# Substitutions in a nanobody against FliS

The target is the flagellar protein FliS from Actinomycetes.

Target sequence: MASDDARARYLSDRVLTASPAQRVVMLYDRLGLDITRARAAHEADDATLAATHVSHAVQIVAELRSSLNITTWKGAQDLASLYSYLLVKLLDAGRPEGAELLPHLATIVLDLRTAWGQAADDLSDERTHAAGGHLAGRVA

Starting nanobody, numbered sequentially rather than by an antibody scheme: QVQLQESGGGLVQAGGSLRLSCAASGSTIRHLIVGWYRQAPGKQREFVAISLLRSSYDAGSVKGRFTISRDNAKNTVYLQMNSLEPEDTAVYYCNVLRGFREYWGQGTQVTVSA

In silico complex, binder last:
Amino acid sequence: MASDDARARYLSDRVLTASPAQRVVMLYDRLGLDITRARAAHEADDATLAATHVSHAVQIVAELRSSLNITTWKGAQDLASLYSYLLVKLLDAGRPEGAELLPHLATIVLDLRTAWGQAADDLSDERTHAAGGHLAGRVA
Amino acid sequence: QVQLQESGGGLVQAGGSLRLSCAASGSTIRHLIVGWYRQAPGKQREFVAISLLRSSYDAGSVKGRFTISRDNAKNTVYLQMNSLEPEDTAVYYCNVLRGFREYWGQGTQVTVSA
Repeated sequence: MASDDARARYLSDRVLTASPAQRVVMLYDRLGLDITRARAAHEADDATLAATHVSHAVQIVAELRSSLNITTWKGAQDLASLYSYLLVKLLDAGRPEGAELLPHLATIVLDLRTAWGQAADDLSDERTHAAGGHLAGRVA
Repeated sequence: QVQLQESGGGLVQAGGSLRLSCAASGSTIRHLIVGWYRQAPGKQREFVAISLLRSSYDAGSVKGRFTISRDNAKNTVYLQMNSLEPEDTAVYYCNVLRGFREYWGQGTQVTVSA
């Protein structure tokens, strides 16, 4: 009971105070989960379910890429290149013959999550990074 | 905060090889996204290759002739360029993405003569 109340307050505070970088990390975590579920579906020979999880993963990458378009800045080229690559490869990975792509894509997502996790922690703890430094809020 | 210094450019004949270096200071790059880009005269800057912690990939335009690598102990990223063509002539830039901040080097000129 007490741990549930403290956990609920902790989670609510994280959502309400999530930095732009933390929101990106949350999207990477969802993307990673979709890839894990797509791999499991392929191993169970359930092509329809695998395609469903890959379709959700594509929507997450599209949302991430759309955030770059809103905040267009010349420093976003690495992310634009990465998201384009992920979109192309995920479309192939929804089919049984493309299932072997999923481990490679999972590694890329984990590497992205690692890079952004450090940035999110820094911004959450810092006063030197003003609000408005996130991808969505940096329209030039 | 992160400072980048490219080196290793120069003049090379077609078919030759160069290795570019990007030395970083002010922060470790181990877990960061590092990229190489190039800009030829009169053209937009274009993607060449990206390295992450355990993965990397390159642009289709370089046809697998370029390999990005890193030495985390030296906090340095490399671009090995093989089978160079005159069309590879450009200023080559490295960058590092740390959260929403990208850090760029000043660039190093690569000139490939016929």

Every structure and binding outcome here is a prediction from modeling, not a measurement.

## Trial 1: E102->D

The template, meaning the best design so far, is initially the starting nanobody. Its CDR3 residue E102 rests against target W73 and G75, near the like-charged target D78. Predicted binding by the E102->D variant trails that of the template by a wide margin.

The model cannot place the variant reliably. Aspartate keeps the charge but is one carbon shorter, so the cause may be reach.

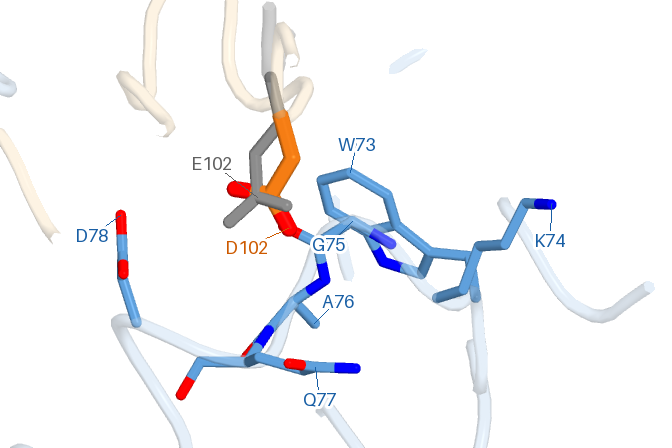
E102->D laid onto the template's pose near target W73, G75 and D78, with the old side chain gray, the new one orange and target residues blue. Throughout, dashed lines are the polar contacts of just the one model drawn; some don't hold up in repeat predictions, and the text doesn't count them.

## Trial 2: L32->M + L97->N

In CDR1, L32 grazes target A115; in CDR3, L97 lies against target W73 and L79. Honestly, the double mutant looks like an improvement in predicted binding, and it becomes the template.

M32 finds no lasting partner, while N97 keeps the W73 contact and adds a hydrogen bond to it. The amide may suit this partly polar spot, though neither substitution is tested alone.

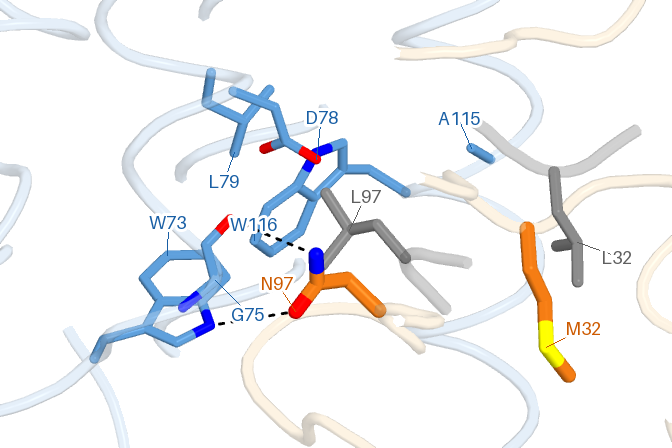
L32->M + L97->N with target W73, L79 and A115.

## Trial 3: G35->R + R101->F

Binder G35 just brushes target D78, while R101 contacts target L123 and forms a salt bridge with E126. Modeling suggests that, upon these substitutions, the binder loses much of its affinity.

No dependable complex emerges. Arginine may not fit where glycine sat, and phenylalanine cannot keep the salt bridge; either could be responsible.

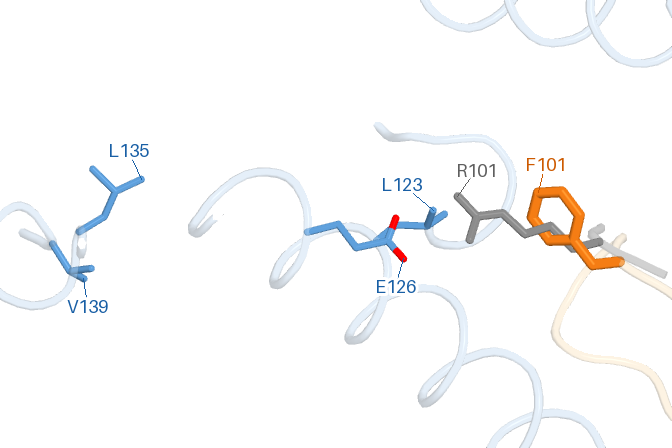
R101->F with target L123 and E126.

## Trial 4: N97->S + R101->F

Binder N97 hydrogen-bonds to target W73, and R101 pairs with target E126. The predicted verdict on this variant is a severely impaired binder.

Its position on the target is uncertain. Serine may be too short to reach W73, but R101->F is common to this trial and the previous one and could account for both.

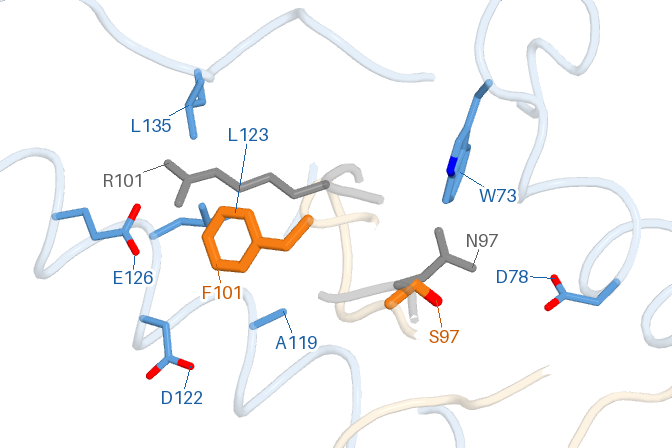
N97->S + R101->F overlaid on the template's pose, with target W73, L123 and E126.

## Trial 5: G99->E

CDR3's G99 skims target W73, W116 and A119. We try glutamate, and binding drops sharply, per the model.

The variant has no well-defined placement. Glycine probably lets the loop bend close to a largely nonpolar surface, where a charged side chain would be crowded.

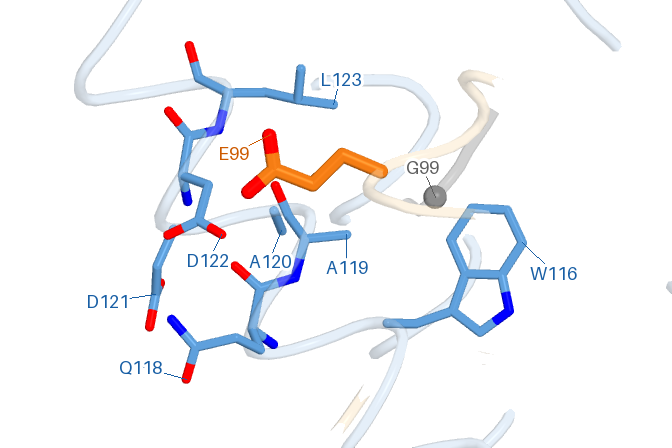
G99->E superimposed on the template's pose, with target W116, A119 and D122.

## Trial 6: I50->K + N97->G

In CDR2, I50 sits against target D78, while N97 bonds to target W73. When these substitutions enter the template, predicted binding is greatly weakened.

The model settles on no arrangement. Lysine might seem a natural partner for D78, but burying its charge could be costly, and glycine removes the amide at 97. The effects cannot be separated.

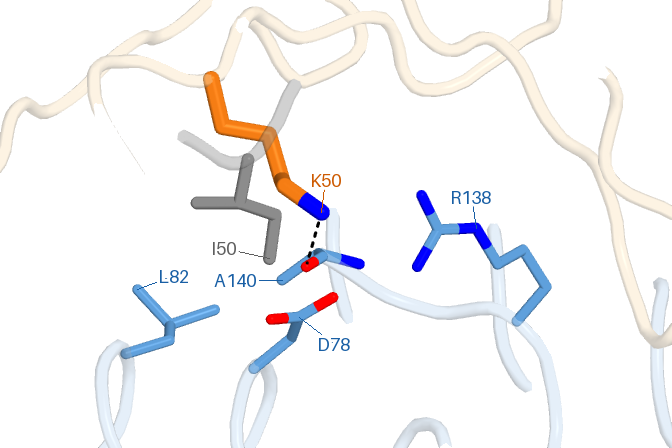
I50->K with target D78 and L82.

## Trial 7: Y57->I

CDR2's Y57 lies against target S81, L82 and Y85. Predicted binding by the Y57->I variant surpasses that of the template, which it replaces.

I57 keeps L82 and Y85 and releases S81. A compact aliphatic side chain probably fits this hydrophobic patch better than a ring does. The gain comes even though binder N97 loses its hydrogen bond to target W73, so that bond appears dispensable.

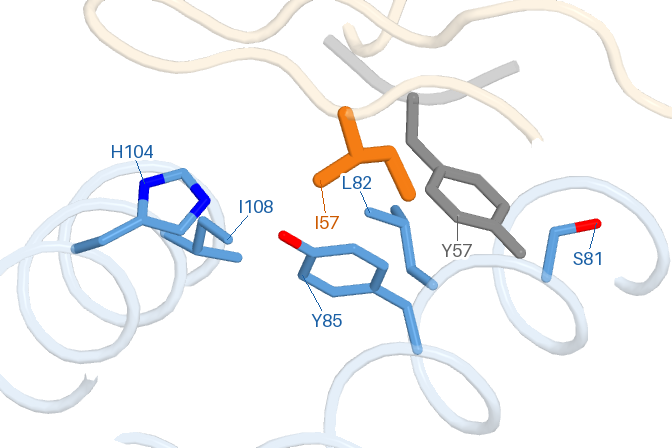
Y57->I with target S81, L82 and Y85.

## Trial 8: H31->Y + E102->D

Binder H31 contacts target T114 and Q118. E102 now touches target K74 and hydrogen-bonds to the G75 backbone, still near D78. This mutant looks like a step forward in the model and is carried on as the template.

Y31 keeps histidine's partners. D102 lies against target G75 and A76 and hydrogen-bonds to the backbone of A76 and Q77, while binder Y37 gains a bond to target S81. The shorter acid may suit these backbone groups. Yet E102->D alone fared badly in trial 1, so its effect seems to depend on Y31 or the intervening substitutions.

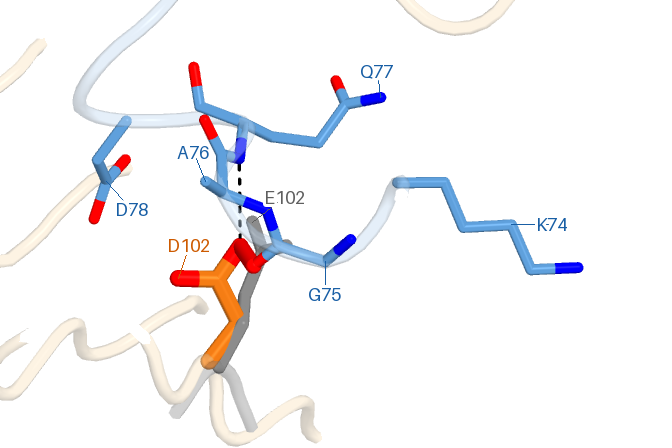
E102->D with target K74, G75, A76, Q77 and D78.

## Trial 9: I57->Y + D58->Y

Binder I57 covers target L82 and Y85, and D58 only grazes Y85. The modeling indicates a large loss of affinity upon these substitutions.

Y57 regains target S81, and Y58 has no consistent partner. Binder I33 loses target D78 and L82, and binder Y37 loses its bond to the target Q77 backbone. The returning ring at 57 may disturb this neighborhood, consistent with trial 7, though Y58 could contribute.

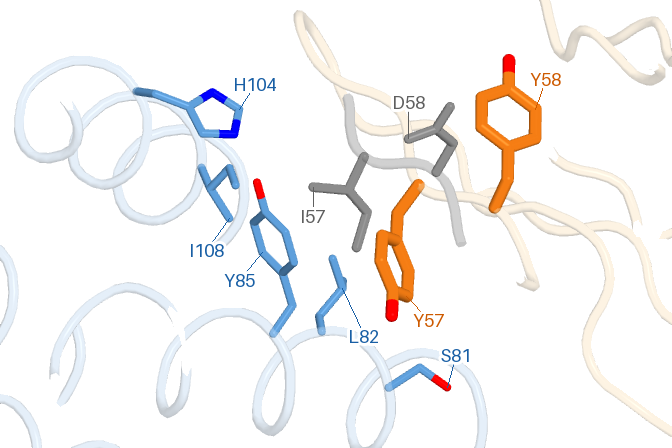
I57->Y + D58->Y with target S81, L82 and Y85.

## Trial 10: M32->K

Binder M32 makes no sustained contact with the target. For the lysine variant, the computed verdict is an equivalent binder, and the template stands.

K32 forms a salt bridge with target D122. Such a pair at the edge of an interface may only repay the cost of displacing water.

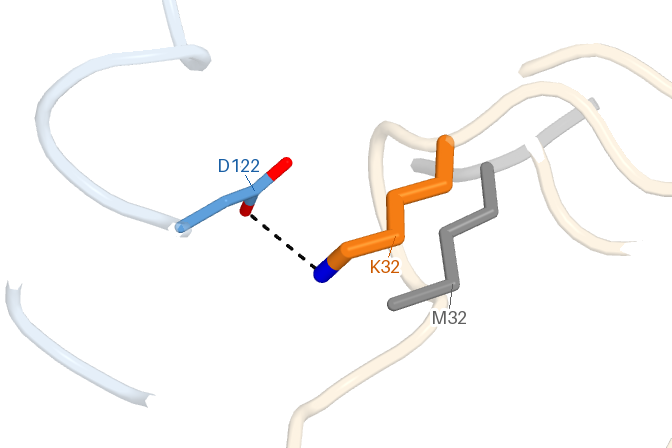
M32->K with target D122.

## Trial 11: R98->V

CDR3's R98 touches target A119 and D122 and forms a salt bridge with E126. With valine, binding holds about steady, per the model, and the template keeps R98.

V98 has no regular contact with the target. The arginine's interactions therefore seem to contribute little overall.

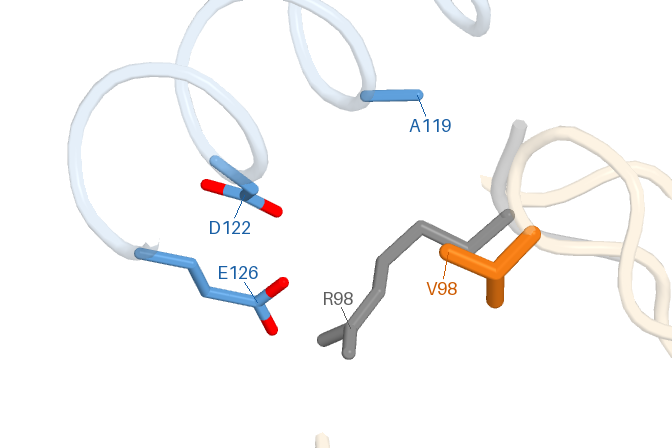
R98->V with target A119, D122 and E126.

## Trial 12: F100->V

Binder F100 nestles among target P20, T72, W73 and W116. When F100->V is introduced, predicted binding is left essentially unchanged, so F100 stays.

V100 retains only W116, while binder S55 picks up target T107. A smaller hydrophobic group may suffice here, but the contacts do not explain why losing the others costs so little.

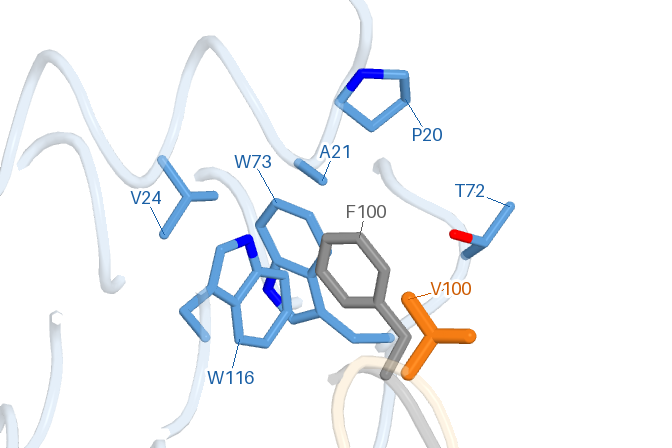
F100->V with target P20, T72, W73 and W116.

## Trial 13: I57->D + G99->R

Binder I57 rests on target L82 and Y85, and G99 lightly contacts target L79, W116 and A119. Predicted binding by this variant falls far behind that of the template.

No trustworthy placement results. Both substitutions put charge against nonpolar surface. Since glutamate also fared poorly at 99, any trouble there is unlikely to depend on the sign of the charge.

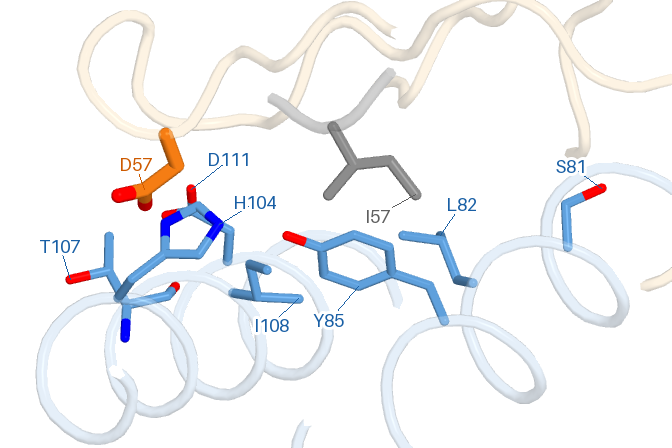
I57->D laid onto the template's pose, with target L82 and Y85.

## Trial 14: G35->N

Binder G35 makes only glancing contact with target D78. Frankly, the G35->N mutant looks like a long step backward in the prediction.

The model cannot seat it with confidence. Here position 35 changes alone, and even a modest side chain is poorly tolerated. Glycine probably leaves room for D78, which would also fit the arginine result in trial 3.

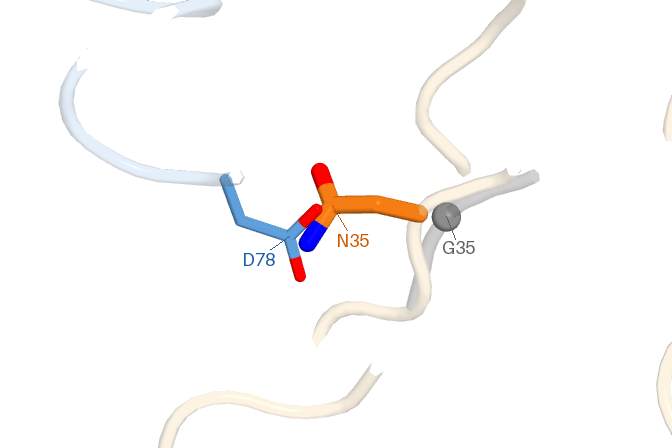
G35->N overlaid on the template's pose, with target D78.

## Trial 15: R54->H + I57->S

CDR2's R54 holds target D111 through a salt bridge and a backbone hydrogen bond, while I57 contacts target L82 and Y85. Modeling suggests that the binder loses considerable affinity upon this pair of substitutions.

H54 still hydrogen-bonds to D111 but forms no salt bridge, and S57 merely brushes L82. Binder Y37 and D102 also lose bonds to target S81 and Q77, respectively. The lost charge pair, the lost hydrophobic cover or both may be to blame.

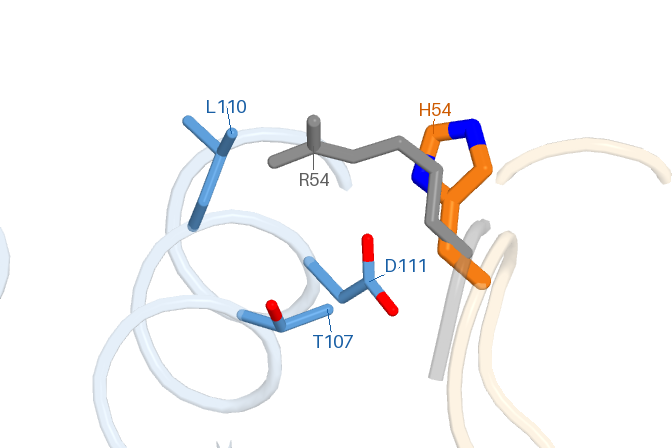
R54->H with target T107, L110 and D111.

## Trial 16: I33->V + G99->N + F100->Y + R101->K

Binder I33 touches target D78 and L82, and G99 skims target L79, W116 and A119. F100 meets target P20, T72, W73 and W116, and R101 pairs with target E126. The model's verdict is a badly impaired binder.

The complex is too uncertain to read. Most of these substitutions are conservative, so suspicion falls on G99->N, in line with the earlier replacements of that glycine, though it is not isolated.

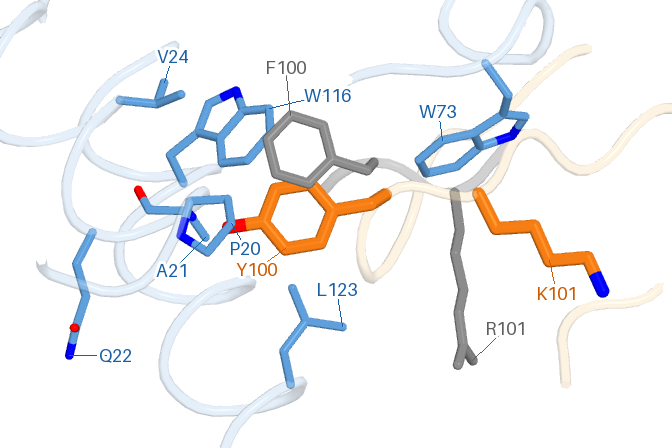
F100->Y + R101->K superimposed on the template's pose, with target P20, W73, W116 and L123.

## Trial 17: I33->L + L53->G

Binder I33 lies against target D78 and L82, while L53 is in slight contact with target D111 and T114. We try both substitutions, and modeled binding drops steeply.

Again no credible arrangement appears. Leucine's different branching may fit poorly at 33, or glycine may loosen the CDR2 loop that grips D111.

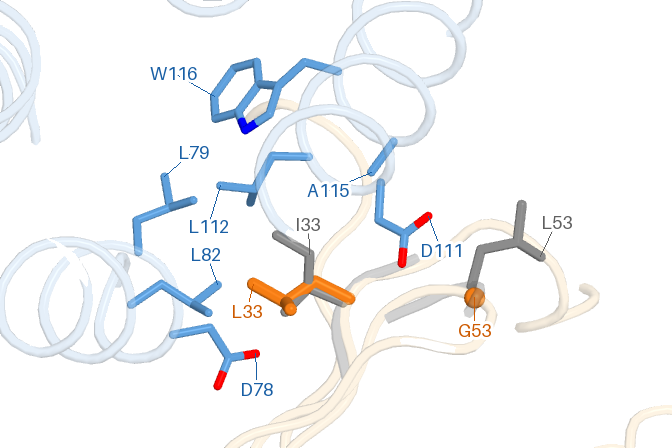
I33->L + L53->G laid onto the template's pose, with target D78, L82 and D111.

## Trial 18: M32->K + D58->Y + R98->V + R101->L

Binder M32 has no regular partner, and D58 grazes target Y85. R98 touches target A119 and D122, and both R98 and R101 form salt bridges with target E126. When these substitutions are introduced, predicted binding is improved, and the variant becomes the template.

K32 brushes target A115, Q118 and D122, and Y58 stays clear of the target. V98 rests on target A119, and L101 skims target G75. Elsewhere, binder N95 gains a hydrogen bond to target D78, N97 reaches target L79, and F100 reaches target L68.

Giving up the E126 bridges may let CDR3 settle more closely. M32->K and R98->V were each neutral alone, and no single substitution can take the credit. The tolerance of Y58 here does point toward Y57 as the problem in trial 9.

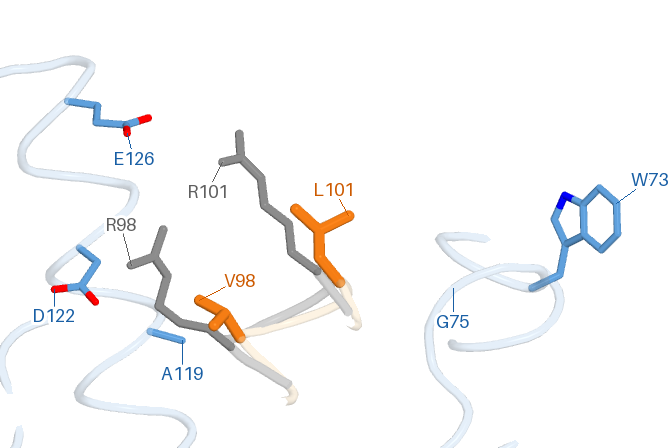
R98->V + R101->L with target G75, A119, D122 and E126.

## The resulting design

The trial 18 variant is the best overall, with a confidently modeled interface and far better predicted binding than the start. It carries H31->Y + L32->K + Y57->I + D58->Y + L97->N + R98->V + R101->L + E102->D.

Final sequence: QVQLQESGGGLVQAGGSLRLSCAASGSTIRYKIVGWYRQAPGKQREFVAISLLRSSIYAGSVKGRFTISRDNAKNTVYLQMNSLEPEDTAVYYCNVNVGFLDYWGQGTQVTVSA

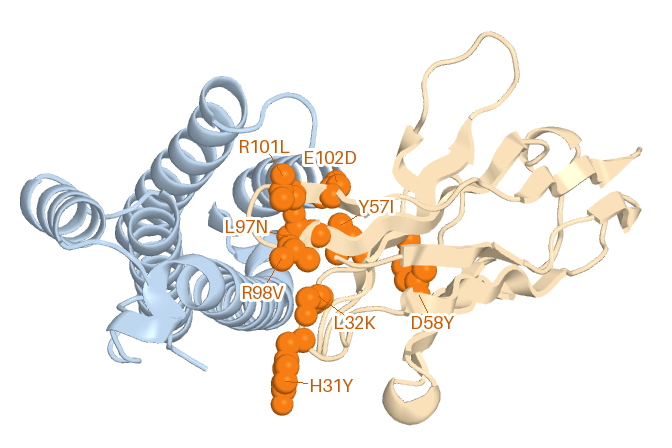
The final complex, with the target pale blue, the binder pale orange and side chains that differ from the start as orange spheres.

## What FliS wants from a binder

The predictions favor polar partners for the target's D78 and D111. Binder Y37 and N95 hydrogen-bond to D78, and binder R54 and S55 hold D111, with arginine supplying a salt bridge. Binder D102 engages the target backbone from G75 to D78, although aspartate there is favored only in the later designs.

They also favor aliphatic cover for target L82, from binder I33, I50, L52 and I57. The clearest evidence is at 57, where isoleucine outperforms tyrosine. Binder F100 fills the patch around target P20, L68 and W116, though valine is tolerated, and binder Y31 lies on target T114 and Q118. Several supporting residues, including binder Y37, L52, S55 and N95, are never varied, so their roles rest on contacts alone.

The predictions argue against adding side chains at binder G35 or G99 and, less firmly, against polar or charged residues at 50 and 57. Salt bridges to target D122 and E126 appear optional.